# Designing a minibinder for a bacterial SpoIIAA-like protein

The target is a bacterial SpoIIAA-like protein.

Target sequence: MIEFMKESSAGIVGLHVTGMLHESDYAEFLPKLEELFREHGTLRVLFYADSDFRGWDMSAAWQDASLGFRHAADFERLALVGAPDWVVWCVRLSAFLFKGEVRVFSAEELQDAWHWLRG

Starting binder sequence: MIERFRRLVREALGYARRAVRRELADNPELRDDTLEIIDKFERHLMRELDKAEAAGLSEAETREVLAELAGQAAYFLMIVNNVPVAHEERRRAQ

A model of the two together, with the target as the first chain:
């Protein structure tokens, strides 16, 4: 499941991810995110991986990779919170040519991550 | 730029191999099949990088090729991670 976090505002978007992600999660989520990119030009995004987050199925993985490829110049800041090492490596690969900044935070550092995105 | 990307790919796939060896230790056939898939993908990426290097591309053209290959590599890593996850779920269901 992907849910927008209540702490989101304007061009600063929090995403809370739980369990296994499927194509249906992206079908609901992507139109809303694409509108935010259009409205703000660039986004500062927080990816909060819940302790029960298990990853992406193949359809969801394609949707996520495609999003990253289409918007590589449009992520101003990306905070990975509680992300397992394999997610961090996926992001390092996909962000190889990112113009923005990526930072990794432990689950206990969620507040620090929000502070960094708002700074 | 291309050489820095080669290093990143080697590091990322090195991590993937270590994770596969650790998480599939109890299923050698699935482990070895998955490692072979990783090897094939690495050879694919290195061949594409060799072609890009030989083509004498501009800096902007090189960035475009690397962005596409980076997306492929990230997608591949996400897919390969599903192998240990699915194996763990089947093991728990026993």
């Amino acid at each position: 499941m992907i849910e927008f976090m209540k702490e989101s505002s304007a061009g600063i978007v929090g995403l809370h991810v739980t369990g296994m992600l499927h194509e249906s999660d992206y079908a609901e989520f992507l139109p809303k995110l694409e509108e935010l990119f259009r409205e703000h030009g660039t986004l500062r995004v927080l990816f909060y991986a819940d302790s029960d987050f298990r990853g992406w199925d193949m359809s969801a993985a394609w949707q996520d990779a495609s999003l990253g490829f289409r918007h590589a110049a449009d992520f101003e800041r990306l905070a990975l919170v509680g992300a397992p090492d394999w997610v961090v490596w996926c992001v390092r690969l996909s962000a190889f040519l990112f113009k923005g900044e990526v930072r990794v935070f432990s689950a206990e550092e969620l507040q620090d991550a929000w502070h960094w995105l708002r700074g | 730029m291309i050489e820095r990307f080669r290093r990143l790919v080697r590091e990322a796939l090195g991590y993937a191999r270590r994770a596969v060896r650790r998480e599939l230790a109890d299923n050698p056939e699935l482990r070895d099949d998955t490692l072979e898939i990783i090897d094939k993908f690495e050879r694919h990426l290195m061949r594409e990088l060799d072609k890009a290097e030989a083509a004498g591309l501009s800096e902007a053209e090189t960035r475009e090729v690397l962005a596409e290959l980076a997306g492929q590599a990230a997608y591949f890593l996400m897919i390969v991670n599903n192998v240990p996850v699915a194996h763990e779920e089947r093991r728990r269901a026993q």

All structures and outcomes here are computed predictions, and none has been tested by experiment.

## Design 1

How does A12S/G14A/G71L compare with the starting binder, the initial baseline?

Prediction: It is favored by the calculation and becomes the baseline. In binder helix 3, Gly71 only grazes target Ala65, whereas Leu71 rests against target Trp62, Ala65 and Phe69. In helix 1, Ser12 keeps alanine's contacts with target Trp89 and Leu93, and position 14 stays out of the interface. Leucine's added nonpolar surface is the likeliest benefit, though it is not tested alone.

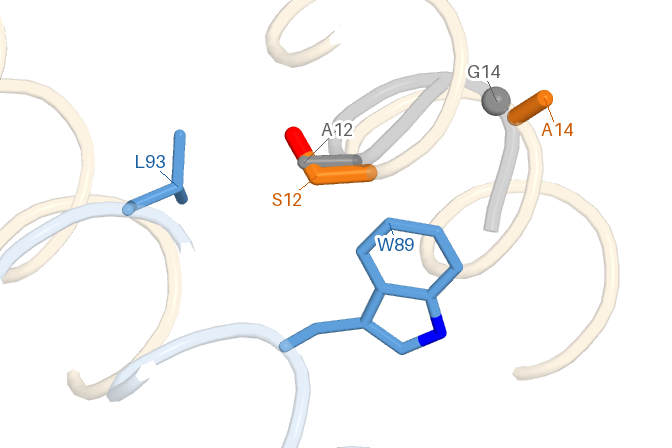
A12S and G14A with target Trp89 and Leu93, showing old side chains in gray, new ones in orange and target residues in blue. Dashes in these pictures mark polar contacts in a single prediction; a bond that most other predictions lack is treated as absent in the text.

## Design 2

What does S12Q/R63N/E89L do?

Prediction: The calculation strongly disfavors it. The binder shifts, and none of the new side chains holds a steady contact. Binder position 12 leaves target Trp89 and Leu93, and Leu89 cannot keep glutamate's salt bridge to target Arg54. Binder Met1 and Leu8 also lose contacts. The longer glutamine or the missing charge could be responsible.

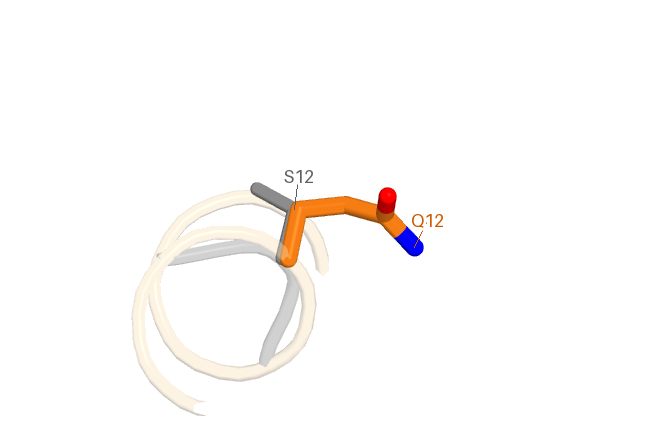
S12Q, with the old binder laid onto the new pose and no target residue near enough to draw.

## Design 3

How does R4Y/L66F/N81F fare?

Prediction: It is strongly disfavored, and the binder cannot be placed reliably. In the baseline, binder Arg4 and Leu66 meet target Phe96, while Asn81 meets target Trp86. Aromatic rings may crowd these sites, but no one replacement can be blamed.

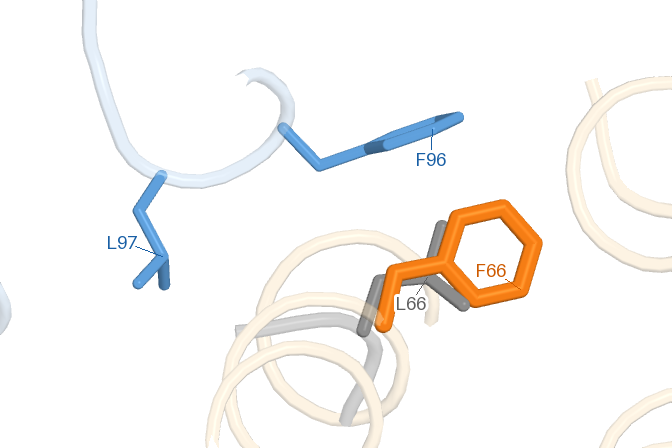
L66F with target Phe96 and Leu97.

## Design 4

What happens with Y15W alone?

Prediction: This replacement is disfavored by the calculation. Like tyrosine, binder Trp15 lies against target Asp85, Trp86 and Trp89, but the hydrogen bond to the Trp86 backbone disappears, suggesting that tyrosine's hydroxyl matters. Elsewhere, binder Leu71 loses target Phe69, and binder Glu89 loses its salt bridge.

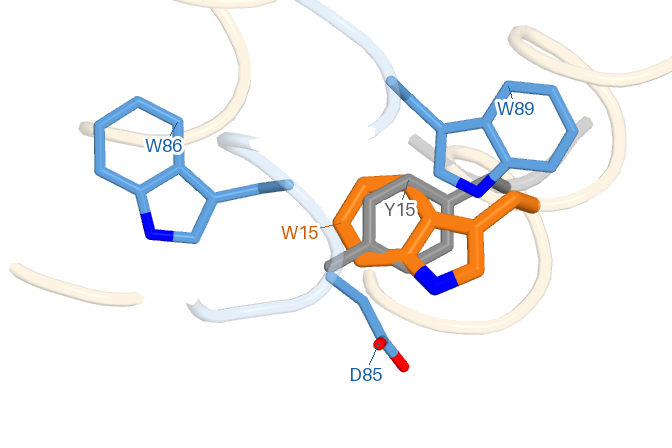
Y15W with target Asp85, Trp86 and Trp89.

## Design 5

How does A73L/L77A/I79V compare with the baseline?

Prediction: The calculation heavily disfavors it and finds no dependable placement. In the baseline, binder Leu77 covers target Trp89, Cys90 and Leu93, while binder Ala73 and Ile79 meet target Leu93 and Met58, respectively. Shrinking positions 77 and 79 plausibly removes hydrophobic contact, and leucine at 73 may lack room.

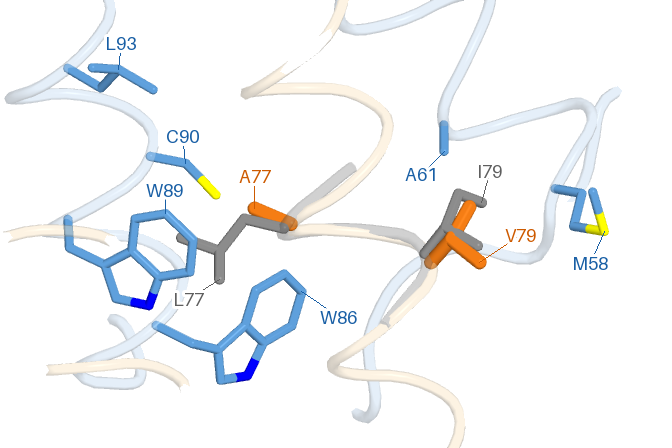
L77A and I79V with target Met58, Ala61, Trp86, Trp89, Cys90 and Leu93.

## Design 6

What follows from F5K/L77I/V85L?

Prediction: The design is strongly disfavored, with its position on the target uncertain. Lysine puts a charge where binder Phe5 meets target Phe96. Isoleucine keeps binder position 77 nonpolar but branches nearer the backbone, which may spoil the fit. Binder Val85 has only marginal contact with target Arg54 to lose.

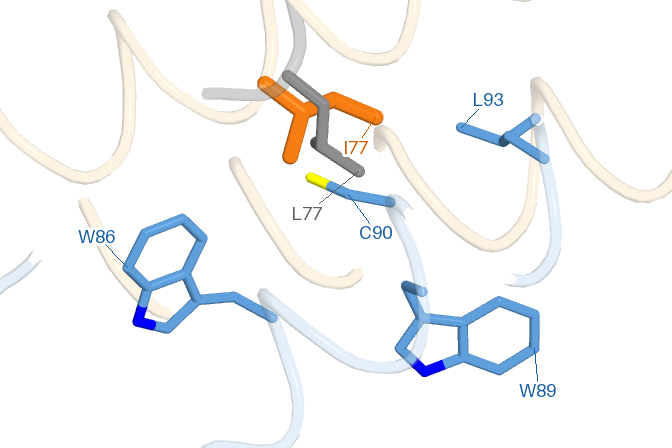
L77I with target Trp86, Trp89, Cys90 and Leu93.

## Design 7

What is the effect of E59R/L77K/M78N?

Prediction: It is strongly disfavored by the calculation, and no trustworthy complex emerges. In the baseline, binder Glu59 lies outside the interface, but Met78 nestles among target Trp56, Ala61, Asp64 and Cys90. Making both Met78 and its neighbor Leu77 polar probably undermines the hydrophobic center, since burying polar groups without partners is costly.

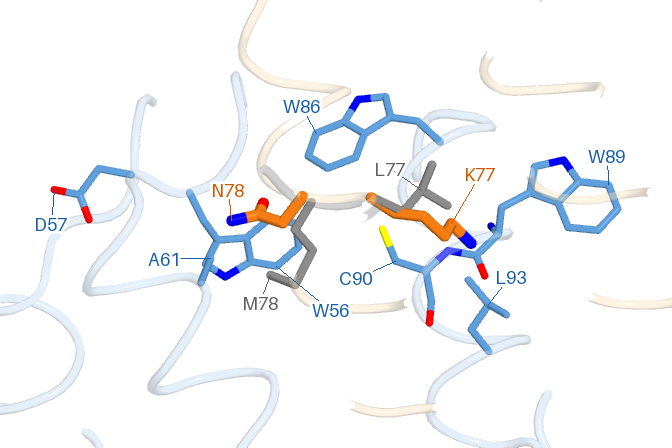
M78N and L77K, laid onto the earlier design's pose, with target residues including Trp56, Ala61, Trp89, Cys90 and Leu93.

## Design 8

Where does F5N/I79W/V85P stand?

Prediction: The calculation strongly disfavors it and leaves the binding geometry unresolved. Asparagine removes the binder ring that meets target Phe96, tryptophan adds bulk beside target Met58, and proline can disrupt binder helix 3. Any of these could contribute.

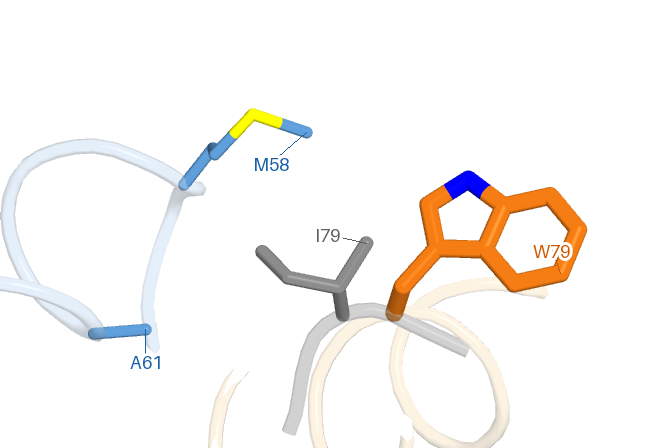
I79W with target Met58 and Ala61.

## Design 9

How does R17K/E23R/Y75F fare?

Prediction: The calculation favors it, so these replacements join the baseline. Binder Phe75 retains tyrosine's contacts with target Ala61 and Trp62 and adds Met58. Binder Arg23 newly brushes target Trp86, while position 17 still makes no lasting contact. A ring without a hydroxyl may suit the nonpolar patch better, but the individual effects are not separated.

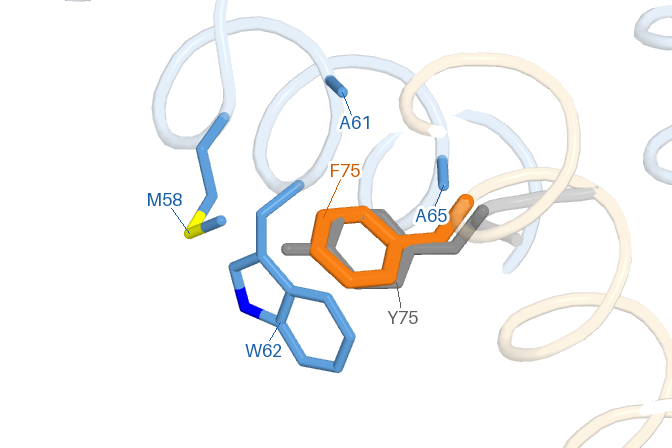
Y75F with target Met58, Ala61, Trp62 and Ala65.

## Design 10

What does R4H do alone?

Prediction: It is strongly disfavored. Binder His4 touches target Phe96 as arginine does, yet binder Met1, Leu8 and Ala67 lose target Phe96, Trp89 and Phe69, respectively. The long, flexible arginine may help seat the binder, though the contact at position 4 does not show how.

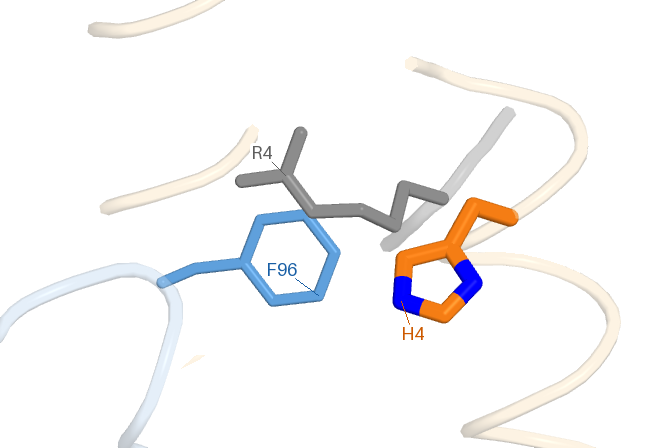
R4H with target Phe96.

## Design 11

How does M1F compare with the baseline?

Prediction: The calculation disfavors it by a wide margin. At the binder's N-terminus, Phe1 keeps methionine's contact with target Phe96 and also reaches Leu97. The contacts do not explain this result: touching more of the target is no guarantee of improvement.

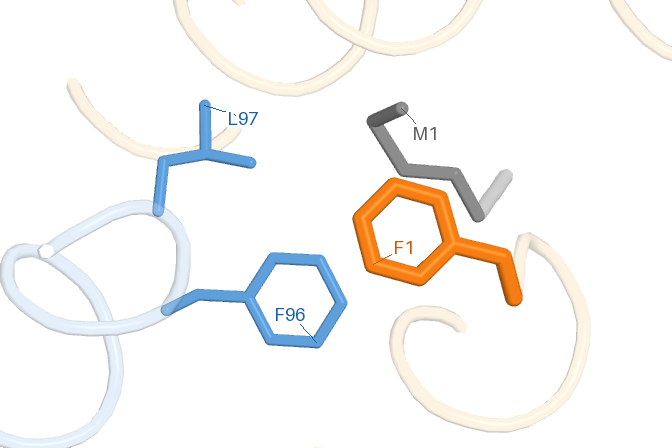
M1F with target Phe96 and Leu97.

## Design 12

What happens with A74E?

Prediction: It is favored by the calculation and enters the baseline. Binder Ala74 touches only target Ser94, whereas Glu74 also reaches Ala65 and Cys90. Its negative charge sits near target Asp64, normally a repulsive arrangement, so the longer side chain's added contact may outweigh that cost.

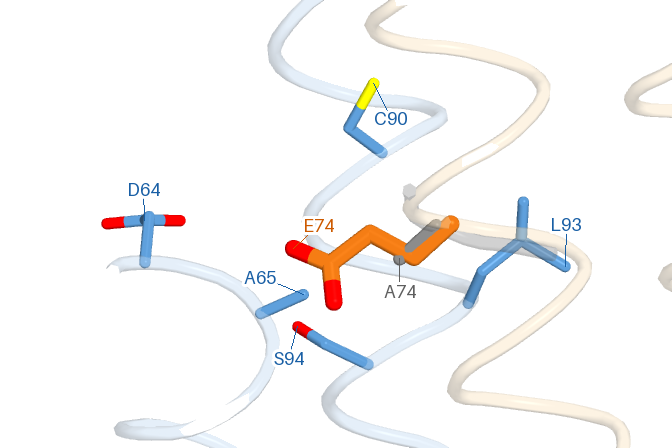
A74E with target Asp64, Ala65, Cys90, Leu93 and Ser94.

## Design 13

What follows from L8K/F75W/V85K?

Prediction: The combination is heavily disfavored and yields no reliable arrangement. In the baseline, binder Leu8 sits among target Trp89, Arg92, Leu93 and Phe96, where lysine would face nonpolar surfaces and a like charge. Tryptophan may also be too large for binder position 75, and Lys85 could repel target Arg54.

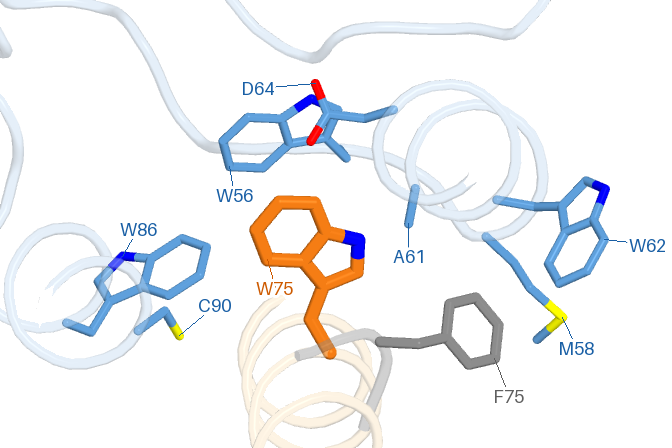
F75W with target residues including Trp56, Met58, Ala61 and Trp62.

## Design 14

What is the effect of R63K?

Prediction: The calculation is essentially neutral, and the baseline keeps arginine. Binder Arg63 skims target Leu97, and lysine meets it more fully. Both side chains are long and positive, which may make them interchangeable here.

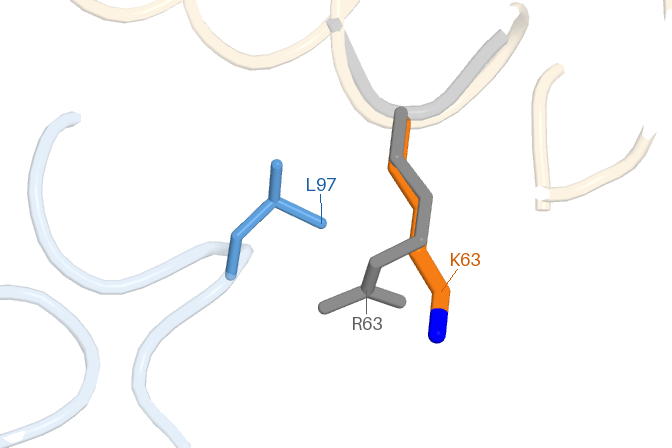
R63K with target Leu97.

## Design 15

Where does Y15F/E74M/N81D stand?

Prediction: It is strongly disfavored by the calculation. Binder Phe15 loses target Asp85 and the hydrogen bond to the Trp86 backbone, while Met74 trades target Ala65 for Leu93. Binder Ser12, Ala67 and Leu71 also lose contacts. Target Trp86 gains a hydrogen bond from binder Asp81 and contact with binder Met78, evidently too little to compensate. As with Y15W, the missing hydroxyl may matter, although here it is not the only change.

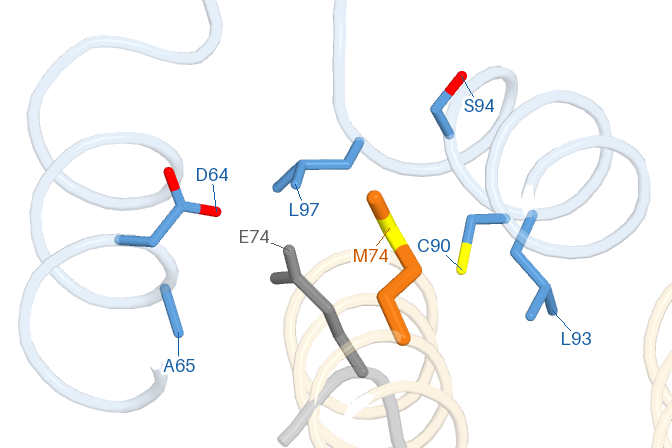
E74M with target Asp64, Ala65, Cys90, Leu93, Ser94 and Leu97.

## Design 16

How does F75D fare?

Prediction: The calculation strongly disfavors it. Binder Asp75 keeps target Met58 but loses Ala61 and Trp62, and the binder shifts. Its Ala70 and Glu74 gain contacts around target Leu93 and Ser94, while its Ser12, Ala67 and Leu71 lose others. A small charged group seems a poor substitute for a ring on this nonpolar patch.

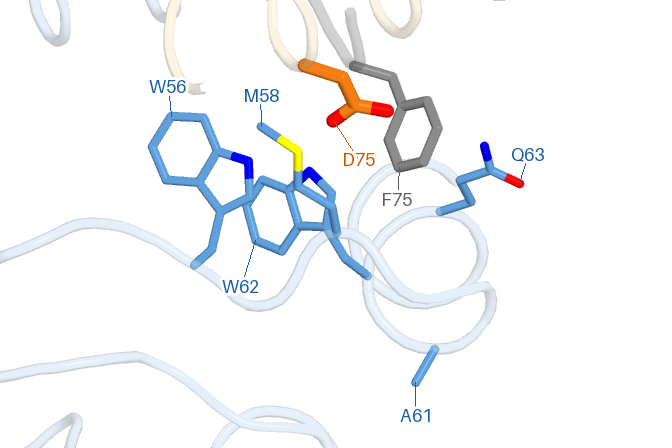
F75D with target Trp56, Met58, Ala61, Trp62 and Gln63.

## What the predictions favor

The best overall is design 12, which carries A12S/G14A/R17K/E23R/G71L/A74E/Y75F. It is strongly favored over the start, and its interface is predicted with confidence.

Final binder sequence: MIERFRRLVRESLAYAKRAVRRRLADNPELRDDTLEIIDKFERHLMRELDKAEAAGLSEAETREVLAELALQAEFFLMIVNNVPVAHEERRRAQ

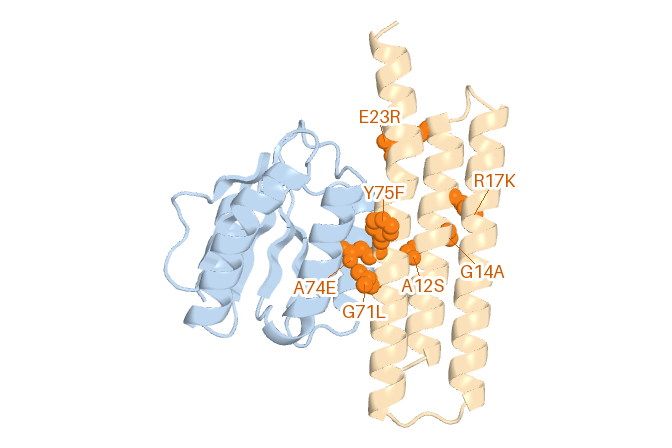
The whole final complex, with the target pale blue, the binder pale orange and side chains that differ from the start as orange spheres.

The predictions favor a largely hydrophobic face on binder helices 1 and 3. Binder Phe5, Leu8 and Leu77 cover the target helix bearing Trp89, Leu93 and Phe96, while binder Leu71, Phe75, Met78 and Ile79 cover the target stretch from Trp56 to Phe69. Of these positions only 75 is changed alone, so the other preferences are inferred from contacts and combined replacements.

Around that face, single replacements favor binder Met1 over phenylalanine, Arg4 over histidine, hydrogen-bonding Tyr15 over tryptophan and the longer Glu74 over alanine. Position 63 accepts arginine or lysine. The best design also keeps a hydrogen bond from binder Asn82 to the backbone of target Trp56, and a salt bridge from binder Glu89 to target Arg54.

The predictions disfavor designs that put charged or polar side chains at binder positions 5, 8, 75, 77 or 78, shrink or reshape Leu77, remove the Tyr15 hydroxyl, or add aromatic bulk where a side chain already meets the target.